# Reading an antibody interface with a DUF7734 protein

The target is a bacterial DUF7734 domain-containing protein: MNIGKQLEQYTLKNPQEVLLVTIAVDGEEEEISIFKGFSSSLTRSTPYDPDIPIIPETARVIKIDRLASPYHPLNPRYIQENLTLEEMQSLLIN

The starting binder is an antibody Fv: VH: EVQLVQSGAEVKKPGESLKISCKGSGYTFSNHWMGWVRQMPGKGLEWMGDIDPEFGDIYYSEKFKVQVTISADKSISTAYLQWSSLKASDTAMYYCARYSKVKGKLSIYWGQGTLVTVSS VL: DIVMTQTPLSLSVTPGQPASISCRSSQSLDKSNGDRTLHWYLQKPGQSPQLLIYEVSNRAEGVPDRFSGSGSGTDFTLKISRVEAEDVGVYYCMQVYDTQSTFGQGTKVEIK

Co-folded model of the target and the binder:
């Protein structure tokens, strides 16, 4: 299961949380919001394509932040900041 | 290139309904919260409420939650503020704002404002 | 609701002189996780508002470094180290501590 789907599953199991995921793709950083199983790009206006994952398999995860839902940019309510992929994956096991 | 374009000025009578709009472009509309701010003539800013267009979550100001309805139609990238029955005290400038925080940097884009005049 | 009180409500400044605006909240805006939920806006004459300072002390994009913000708890300050003609307008603080956001009354800054 790719990392994007794992993170989406985490937010399905934890609907009180939002994940903000920073990825590197083709030398550029993108920020992705994941909530209740849905991923959205915050950095680009990209047309939806159901055949292309929002977090492609070529992406490198730079960091993951856990927030209390809903994510509001004026008042983001961080639970944990700057998780590595490995740290986040330990939470996925539980 | 982010732009918020609001509907034009309105002149209404008390008791009439009204729906004003804010159309966003240059970004993925449904990915960003949008808020409404009132400014009565010669007065300060008042927060009215915020909406998440993707999931439909709405935070209303307690002052305004029974006076207005906030909504969005993500298929046409448009947020709305509406009254079922206007009062003279609703005479004000109304701004929409789109909130964004990317790479730790908060930015806010504002519409040009919609002047609503309610008089008998 | 958290009440935000600004002082002064009006400020007339000789060009080149410093200015300081106080914003006080009716309850502490400190959060246990360190989140800073106080922002400053400027509305220039005839314009929409603009974000000036976010999260107490961070300048928004394009804001000159003569603007600085500070504070914690219930007391917050916006400083302009040297007021210029383009700084004329009304300054607002805004708290976003929980789901009920509120603005201060505004401080009008004008040039003598």
């Amino acid at each position: 299961m790719n990392i994007g789907k794992q993170l989406e599953q985490y937010t399905l199991k934890n609907p009180q949380e939002v994940l903000l995921v920073t990825i590197a793709v083709d030398g550029e950083e993108e920020e992705i919001s994941i909530f209740k199983g849905f991923s959205s790009s915050l950095t680009r206006s990209t047309p939806y394509d159901p055949d292309i994952p929002i977090i492609p398999e070529t992406a490198r995860v730079i960091k993951i932040d856990r927030l209390a839902s809903p994510y509001h940019p004026l008042n983001p309510r961080y639970i944990q900041e700057n998780l590595t992929l490995e740290e986040m994956q330990s939470l996925l096991i539980n | 290139e982010v732009q918020l374009v609001q509907s034009g000025a309105e002149v209404k009578k008390p008791g009439e309904s009204l729906k004003i709009s804010c159309k966003g472009s240059g970004y993925t509309f449904s990915n960003h919260w949008m808020g409404w701010v009132r400014q009565m003539p010669g007065k300060g800013l008042e927060w009215m409420g915020d909406i998440d267009p993707e999931f439909g979550d709405i935070y209303y100001s307690e002052k305004f939650k029974v006076q207005v309805t906030i909504s969005a139609d993500k298929s046409i990238s448009t947020a709305y503020l509406q009254w079922s029955s206007l009062k003279a005290s609703d005479t004000a400038m109304y701004y929409c704002a789109r909130y964004s925080k990317v790479k730790g940097k908060l930015s806010i884009y504002w519409g040009q404002g919609t002047l609503v005049t309610v008089s008998s | 609701d958290i009440v935000m009180t600004q002082t002064p409500l009006s400020l007339s400044v000789t060009p080149g002189q410093p200015a300081s605006i106080s914003c006080r909240s009716s309850q502490s805006l400190d959060k246990s996780n360190g989140d800073r939920t106080l922002h400053w806006y400027l509305q220039k004459p005839g314009q929409s508002p603009q974000l000036l300072i976010y999260e107490v002390s961070n300048r928004a994009e394009g804001v000159p470094d003569r603007f600085s913000g500070s504070g914690s708890g219930t007391d917050f300050t916006l400083k302009i180290s040297r007021v210029e003609a383009e700084d004329v307008g009304v300054y607002y603080c805004m708290q976003v501590y929980d789901t009920q956001s509120t603005f201060g009354q505004g401080t009008k800054v004008e040039i003598k």

Residues are numbered sequentially along each chain, without an antibody numbering scheme. Every structure and binding effect here is inferred by computation rather than observed in an experiment.

The site on the target combines strand residues, including E29, E31, F35, F38 and S40, with a loop containing P70, Y71, H72, P73, L74, N75 and P76. The starting heavy chain contacts both regions, while the light chain meets L74 and N75. Each round is compared with the parent, meaning the best design so far.

## Round 1: heavy-chain G104→K and light-chain K31→E

Is binding preserved with heavy-chain G104→K and light-chain K31→E?

Result: No, predicted binding is greatly reduced, and the parent stays.

In the parent, heavy-chain G104 in CDR-H3 grazes target E31, and light-chain K31 in CDR-L1 hydrogen-bonds to target N75. The variant cannot be placed reliably on the target. Losing a flexible glycine or reversing a charge could be responsible, but the two effects cannot be separated.

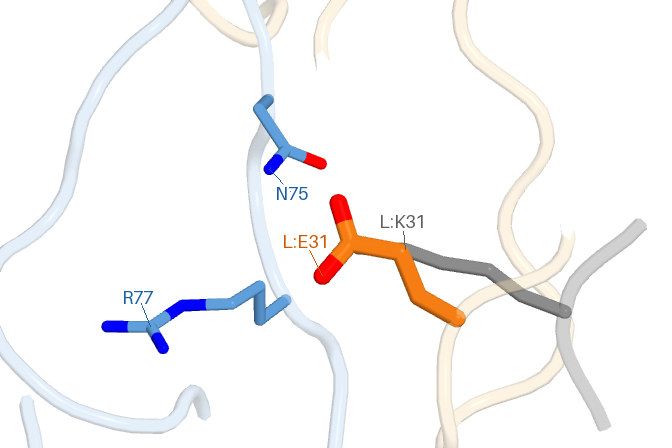
Light-chain K31→E is overlaid on the parent's pose, with the old side chain gray, the new one orange, and target N75 and R77 blue. Throughout, dashed lines are the polar contacts of just the one model drawn; only those that persist from model to model count as bonds in the text.

## Round 2: light-chain V96→I

Would the binder hold on more firmly with light-chain V96→I?

Result: No, it is predicted to hold about as firmly as before, so valine stays.

Both side chains rest against target L74 and N75 from CDR-L3. Isoleucine's extra carbon reaches no new partner, and the backbones of light-chain residues 96 and 97 lose their hydrogen bonds to target N75.

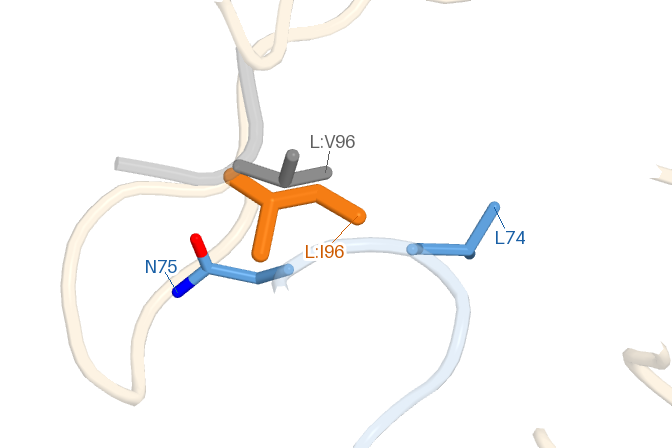
Light-chain V96→I is shown beside target L74 and N75.

## Round 3: light-chain H39→G and M94→F

Does the antibody bind better with light-chain H39→G and M94→F?

Result: No, computed binding is about the same, and neither mutation is kept.

Glycine removes the hydrogen bond from light-chain H39 to the target L74 backbone, while phenylalanine, like the methionine it replaces, only skims that leucine. Elsewhere, CDR-H3 gains contact with target E29 and T43 but loses some with P73, and a hydrogen bond to target N75 disappears. These changes may roughly cancel.

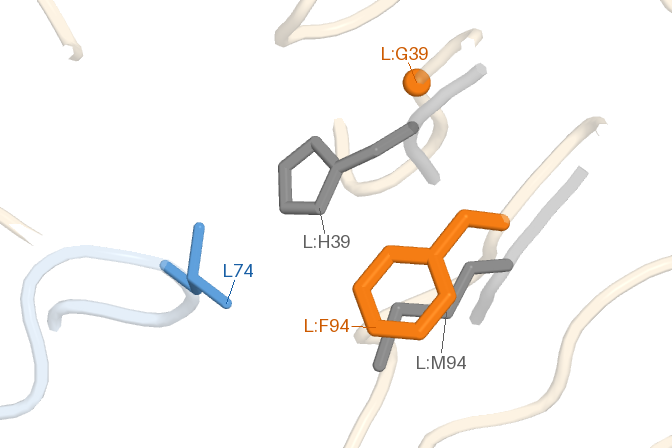
Light-chain H39→G and M94→F appear with target L74.

## Round 4: heavy-chain N31→I and V102→H

Does binding survive heavy-chain N31→I and V102→H?

Result: Yes, predicted binding is essentially preserved, though the parent is not replaced.

In CDR-H1, asparagine hydrogen-bonds to target S40 and the S41 backbone, whereas isoleucine simply leans on S40. In CDR-H3, histidine settles against target L42 and T43, which valine only brushes. The added packing may offset the lost bonds.

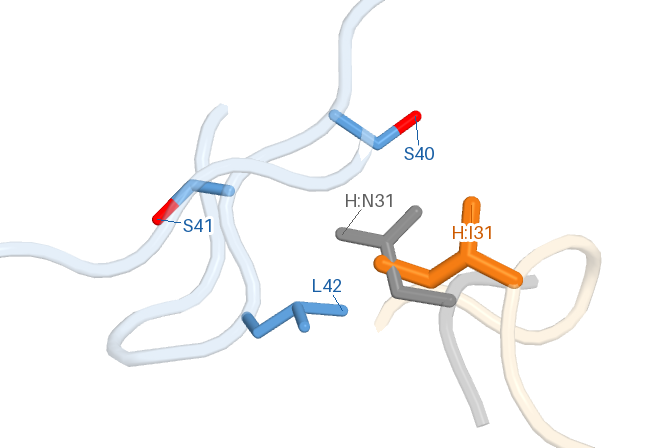
Heavy-chain N31→I is shown with target S40, S41 and L42.

## Round 5: heavy-chain D50→P and F55→Y

Would heavy-chain D50→P and F55→Y give a firmer hold?

Result: No, the modelled hold is far weaker, and both are dropped.

These CDR-H2 positions serve different patches: D50 touches and hydrogen-bonds to target H72, while F55 lies against target F35 and F38. No dependable pose emerges for the variant. Proline cannot make aspartate's bond and may distort the backbone, but tyrosine's added hydroxyl could also contribute.

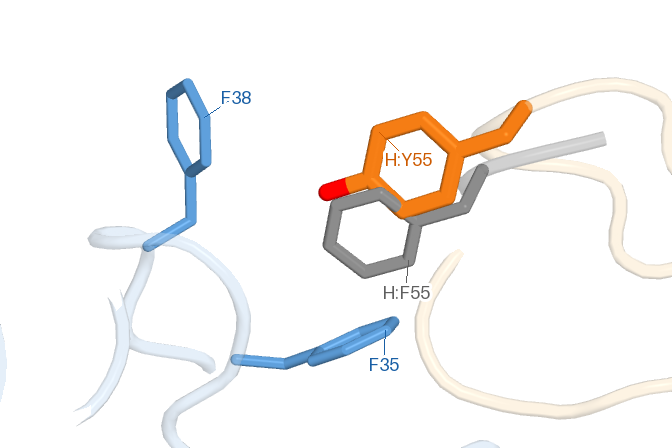
Heavy-chain F55→Y is overlaid on the parent's pose beside target F35 and F38.

## Round 6: heavy-chain V102→T and K103→L

Is binding better with heavy-chain V102→T and K103→L?

Result: No, it is predicted to be worse, so the parent stands.

In the parent's CDR-H3, V102 lightly touches target E31, L42 and T43, and the K103 backbone hydrogen-bonds to target E31. The pair adds a hydroxyl and removes a positive charge, but the variant's placement is too uncertain for contacts to explain the decline.

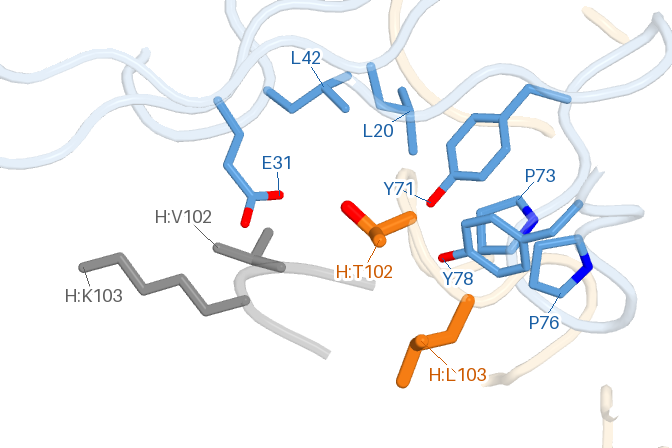
Heavy-chain V102→T and K103→L are overlaid on the parent's pose, with target residues including E31, L42, Y71 and P73.

## Round 7: light-chain S101→F

Is binding preserved in the light-chain S101→F variant?

Result: Predicted binding is preserved and improved, and this variant becomes the parent.

Serine at this CDR-L3 position makes no lasting contact. Phenylalanine reaches target H72, L74 and N75, and its broad ring probably helps by covering loop surface that serine is too small to reach. As the only mutation, it earns the credit.

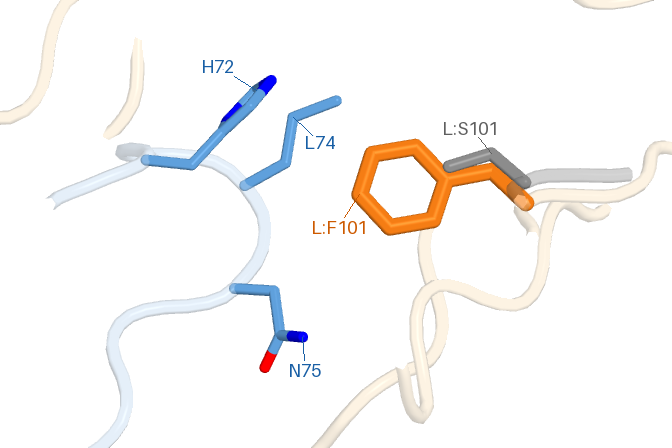
Light-chain S101→F appears with target H72, L74 and N75.

## Round 8: heavy-chain K103→L and light-chain D35→Q

Had the parent carried heavy-chain K103→L and light-chain D35→Q, would it hold more firmly?

Result: Yes, it is predicted to hold more firmly, and both carry forward.

Leucine keeps lysine's contact with target E29 and backbone bond to E31, and adds packing against target E31 and T43. In CDR-L1, glutamine removes a negative charge near target E81 and hydrogen-bonds to target N75 and the P76 backbone. Elsewhere, heavy-chain T28 gains a bond to target S45, while light-chain H39 loses its bond to target L74.

Better packing and less repulsion are both plausible causes. The same leucine appears in round 6 with a different partner and parent, so its own contribution remains unclear.

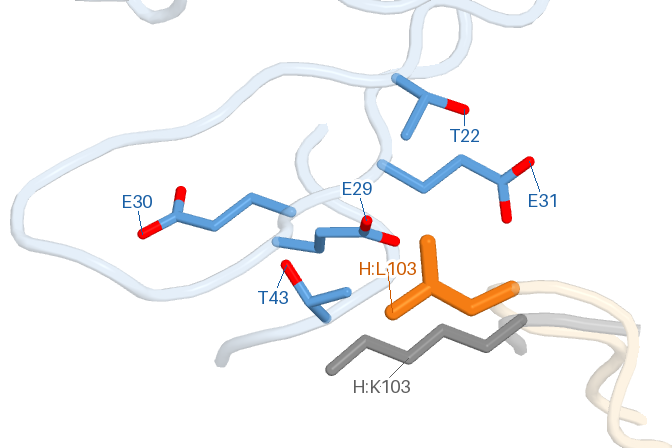
Heavy-chain K103→L is shown among target T22, E29, E30, E31 and T43.

## Round 9: light-chain V96→T and D98→N

Does the antibody bind better with light-chain V96→T and D98→N?

Result: Yes, computed binding is better, making this the new parent.

Threonine is about valine's size and still touches target L74, but its hydroxyl can also bond to that residue's backbone. Its own backbone gains a bond to target N75, as does heavy-chain Y59, while light-chain residue 98 loses one. The heavy chain also gives up some contact with target P70, Y71 and P73. The hydroxyl is an appealing explanation, although removing aspartate's charge may matter too.

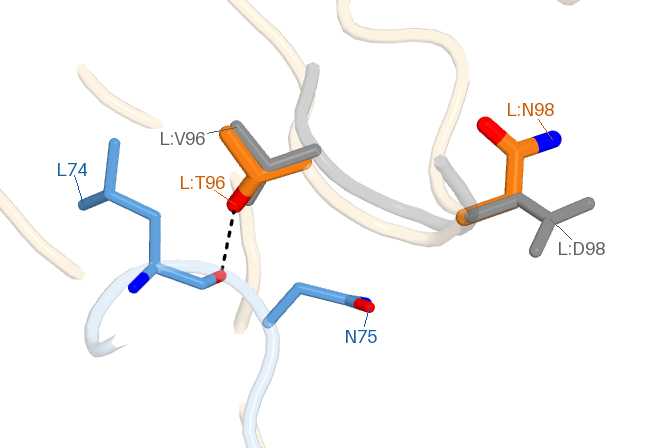
Light-chain V96→T and D98→N appear beside target L74 and N75.

## Round 10: heavy-chain K101→E and light-chain Q35→M

Is binding maintained with heavy-chain K101→E and light-chain Q35→M?

Result: No, predicted binding falls sharply, and neither is kept.

Glutamate touches target P73, as lysine does. Methionine lies against target L74 and P76 but cannot reproduce glutamine's bond to the P76 backbone. The binder shifts, and heavy-chain N31 loses its bonds to target S40 and S41. The charge reversal, the missing amide or both may underlie the drop.

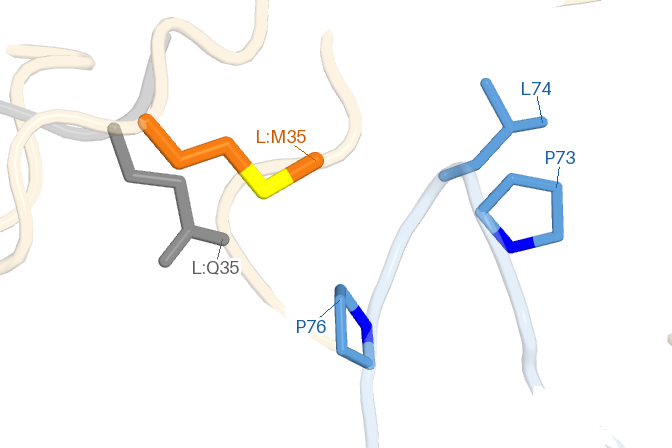
Light-chain Q35→M is shown with target P73, L74 and P76, with the parent overlaid on the new pose.

## Round 11: light-chain Q35→S

Would light-chain Q35→S tighten the binder's hold?

Result: No, the expected hold is less firm, so glutamine stays.

Glutamine rests on target P76 and bonds to its backbone, whereas serine only grazes target P76 and Y78. Heavy-chain contacts also rearrange, with K101 gaining some and L103 losing some. Polarity alone seems insufficient here: the side chain probably needs reach as well.

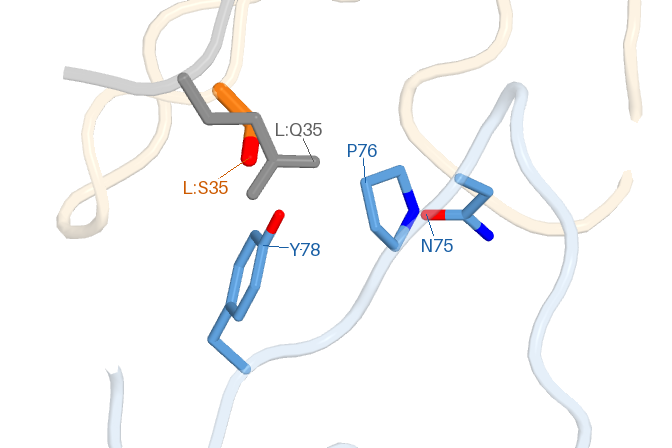
Light-chain Q35→S appears with target N75, P76 and Y78.

## Round 12: heavy-chain L106→F and light-chain F101→E

Do heavy-chain L106→F and light-chain F101→E improve binding?

Result: No, modelled binding is far worse, and the parent remains.

The new CDR-H3 ring keeps leucine's contact with target L74 and adds P73. On the light chain, however, glutamate only brushes target H72 and L74, where phenylalanine sits snugly. Three hydrogen bonds to target N75 also vanish. Trading that ring for a charge is the likelier cause given round 7, though the pair leaves this unproven.

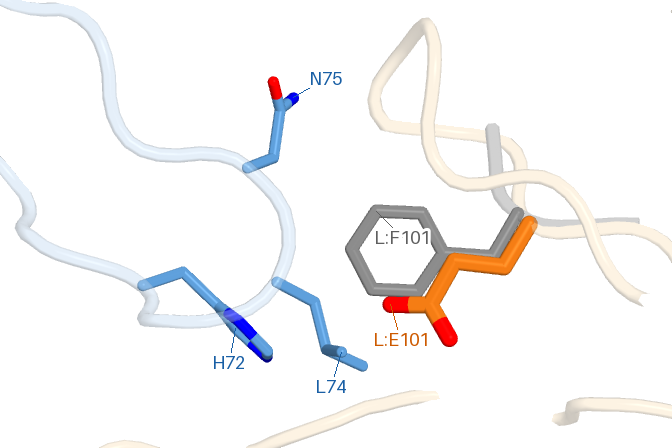
Light-chain F101→E is shown with target H72, L74 and N75.

## Round 13: heavy-chain V102→P

Is binding preserved in the heavy-chain V102→P variant?

Result: Yes, it is essentially preserved in the prediction, and valine is retained.

In this parent, valine sits against target L42 and T43. Proline makes only glancing contact with them and with target E31, and heavy-chain Y59 loses its bond to target N75. Close packing at this CDR-H3 position appears dispensable.

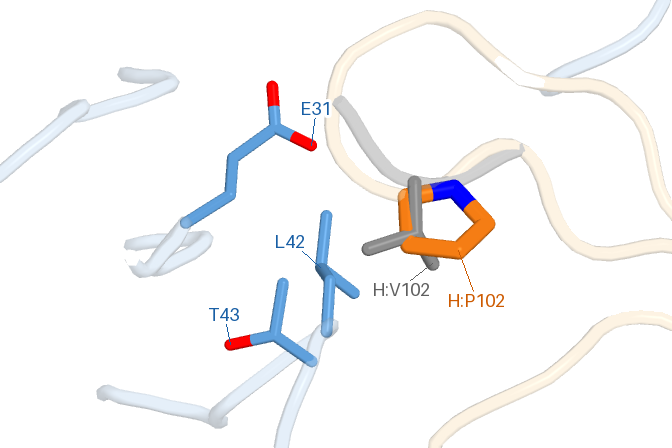
Heavy-chain V102→P appears beside target E31, L42 and T43.

## Round 14: heavy-chain K101→I and light-chain Y97→S

Would the binder grip more firmly with heavy-chain K101→I and light-chain Y97→S?

Result: No, its predicted grip is weaker, and both are set aside.

Isoleucine preserves lysine's contact with target P73, while serine loses tyrosine's backbone bond to target N75. Since serine has the same backbone atoms, the tyrosine side chain may help position CDR-L3. Losing lysine's charge could also matter, as in round 10.

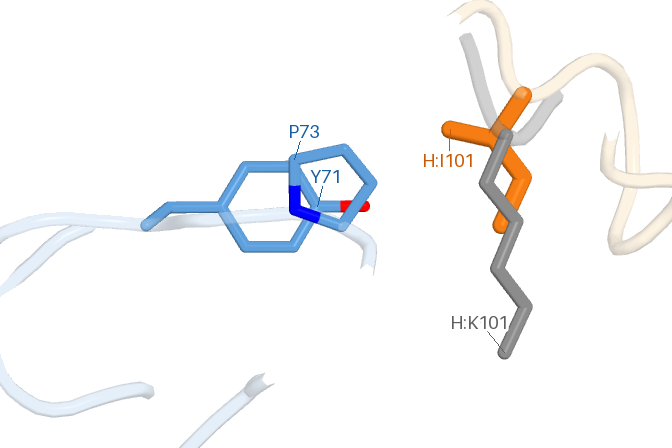
Heavy-chain K101→I is shown with target Y71 and P73.

## Round 15: heavy-chain F55→Q

Does the antibody bind better with heavy-chain F55→Q?

Result: No, computed binding is about the same, so phenylalanine stays.

The ring contacts target F35, K36 and F38, and glutamine keeps only F35. Heavy-chain Y59 meanwhile exchanges its bond to target N75 for contact with P70. This aromatic patch seems to contribute less than its appearance suggests.

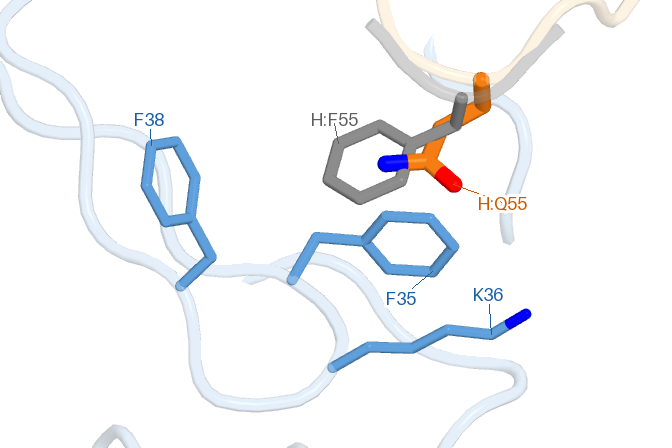
Heavy-chain F55→Q appears with target F35, K36 and F38.

## Round 16: light-chain H39→F

Does binding hold up with light-chain H39→F?

Result: Yes, predicted binding is essentially unchanged, and the parent is kept.

Histidine now scarcely reaches target L74. Phenylalanine fits against it, while heavy-chain Y59 loses its bond to target N75. Together with the glycine in round 3, this suggests a tolerant position.

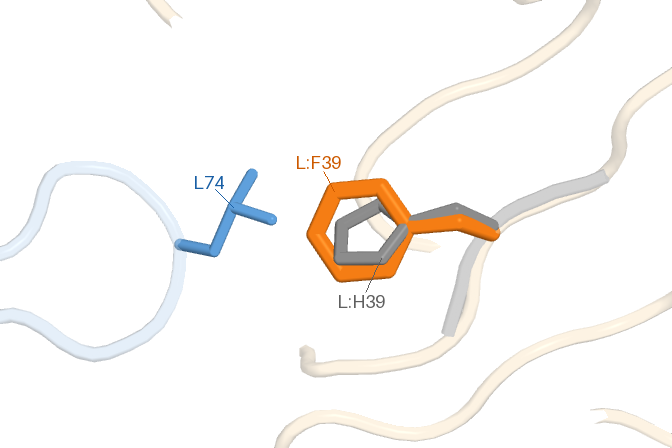
Light-chain H39→F is shown beside target L74.

## The resulting design

The best design overall is the round 9 variant: VH: EVQLVQSGAEVKKPGESLKISCKGSGYTFSNHWMGWVRQMPGKGLEWMGDIDPEFGDIYYSEKFKVQVTISADKSISTAYLQWSSLKASDTAMYYCARYSKVLGKLSIYWGQGTLVTVSS VL: DIVMTQTPLSLSVTPGQPASISCRSSQSLDKSNGQRTLHWYLQKPGQSPQLLIYEVSNRAEGVPDRFSGSGSGTDFTLKISRVEAEDVGVYYCMQTYNTQFTFGQGTKVEIK

It carries heavy-chain K103→L and light-chain D35→Q, V96→T, D98→N and S101→F. It is predicted to bind far better than the start, and its interface is modelled with confidence.

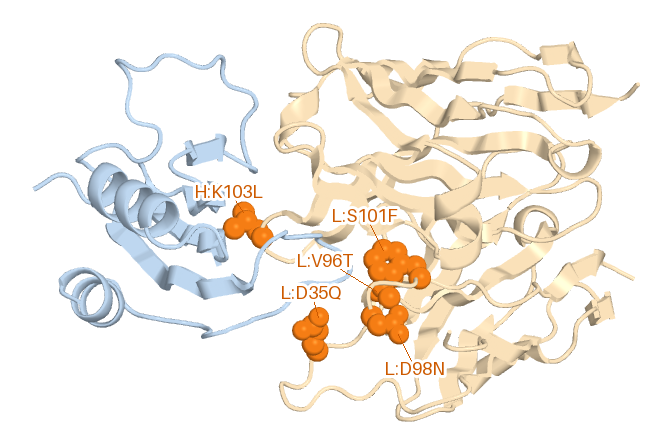
The whole complex shows the target in pale blue and the binder in pale orange, with orange spheres for side chains that differ from the start.

## What this target wants from a binder

The predictions favor surrounding the target's P70–P76 loop with rings and well-placed hydrogen bonds. The clearest case is phenylalanine at light-chain 101, against target H72, L74 and N75. They also favor a long, neutral hydrogen-bond donor at light-chain 35. Threonine at light-chain 96, asparagine at light-chain 98 and leucine at heavy-chain 103 are supported only as members of pairs. Heavy-chain W33, D50, Y59, Y99 and L106 line the same target loop, though none is tested alone.

The predictions argue against shortening light-chain Q35 to serine. With the caution due to paired mutations, they also discourage glutamate at light-chain 31 or 101, proline at heavy-chain 50, lysine at heavy-chain 104, and replacing heavy-chain K101 or light-chain Y97. Heavy-chain 55 and 102 and light-chain 39 accept some substitutions, and extra bulk alone at light-chain 39 or 96 brings no predicted gain.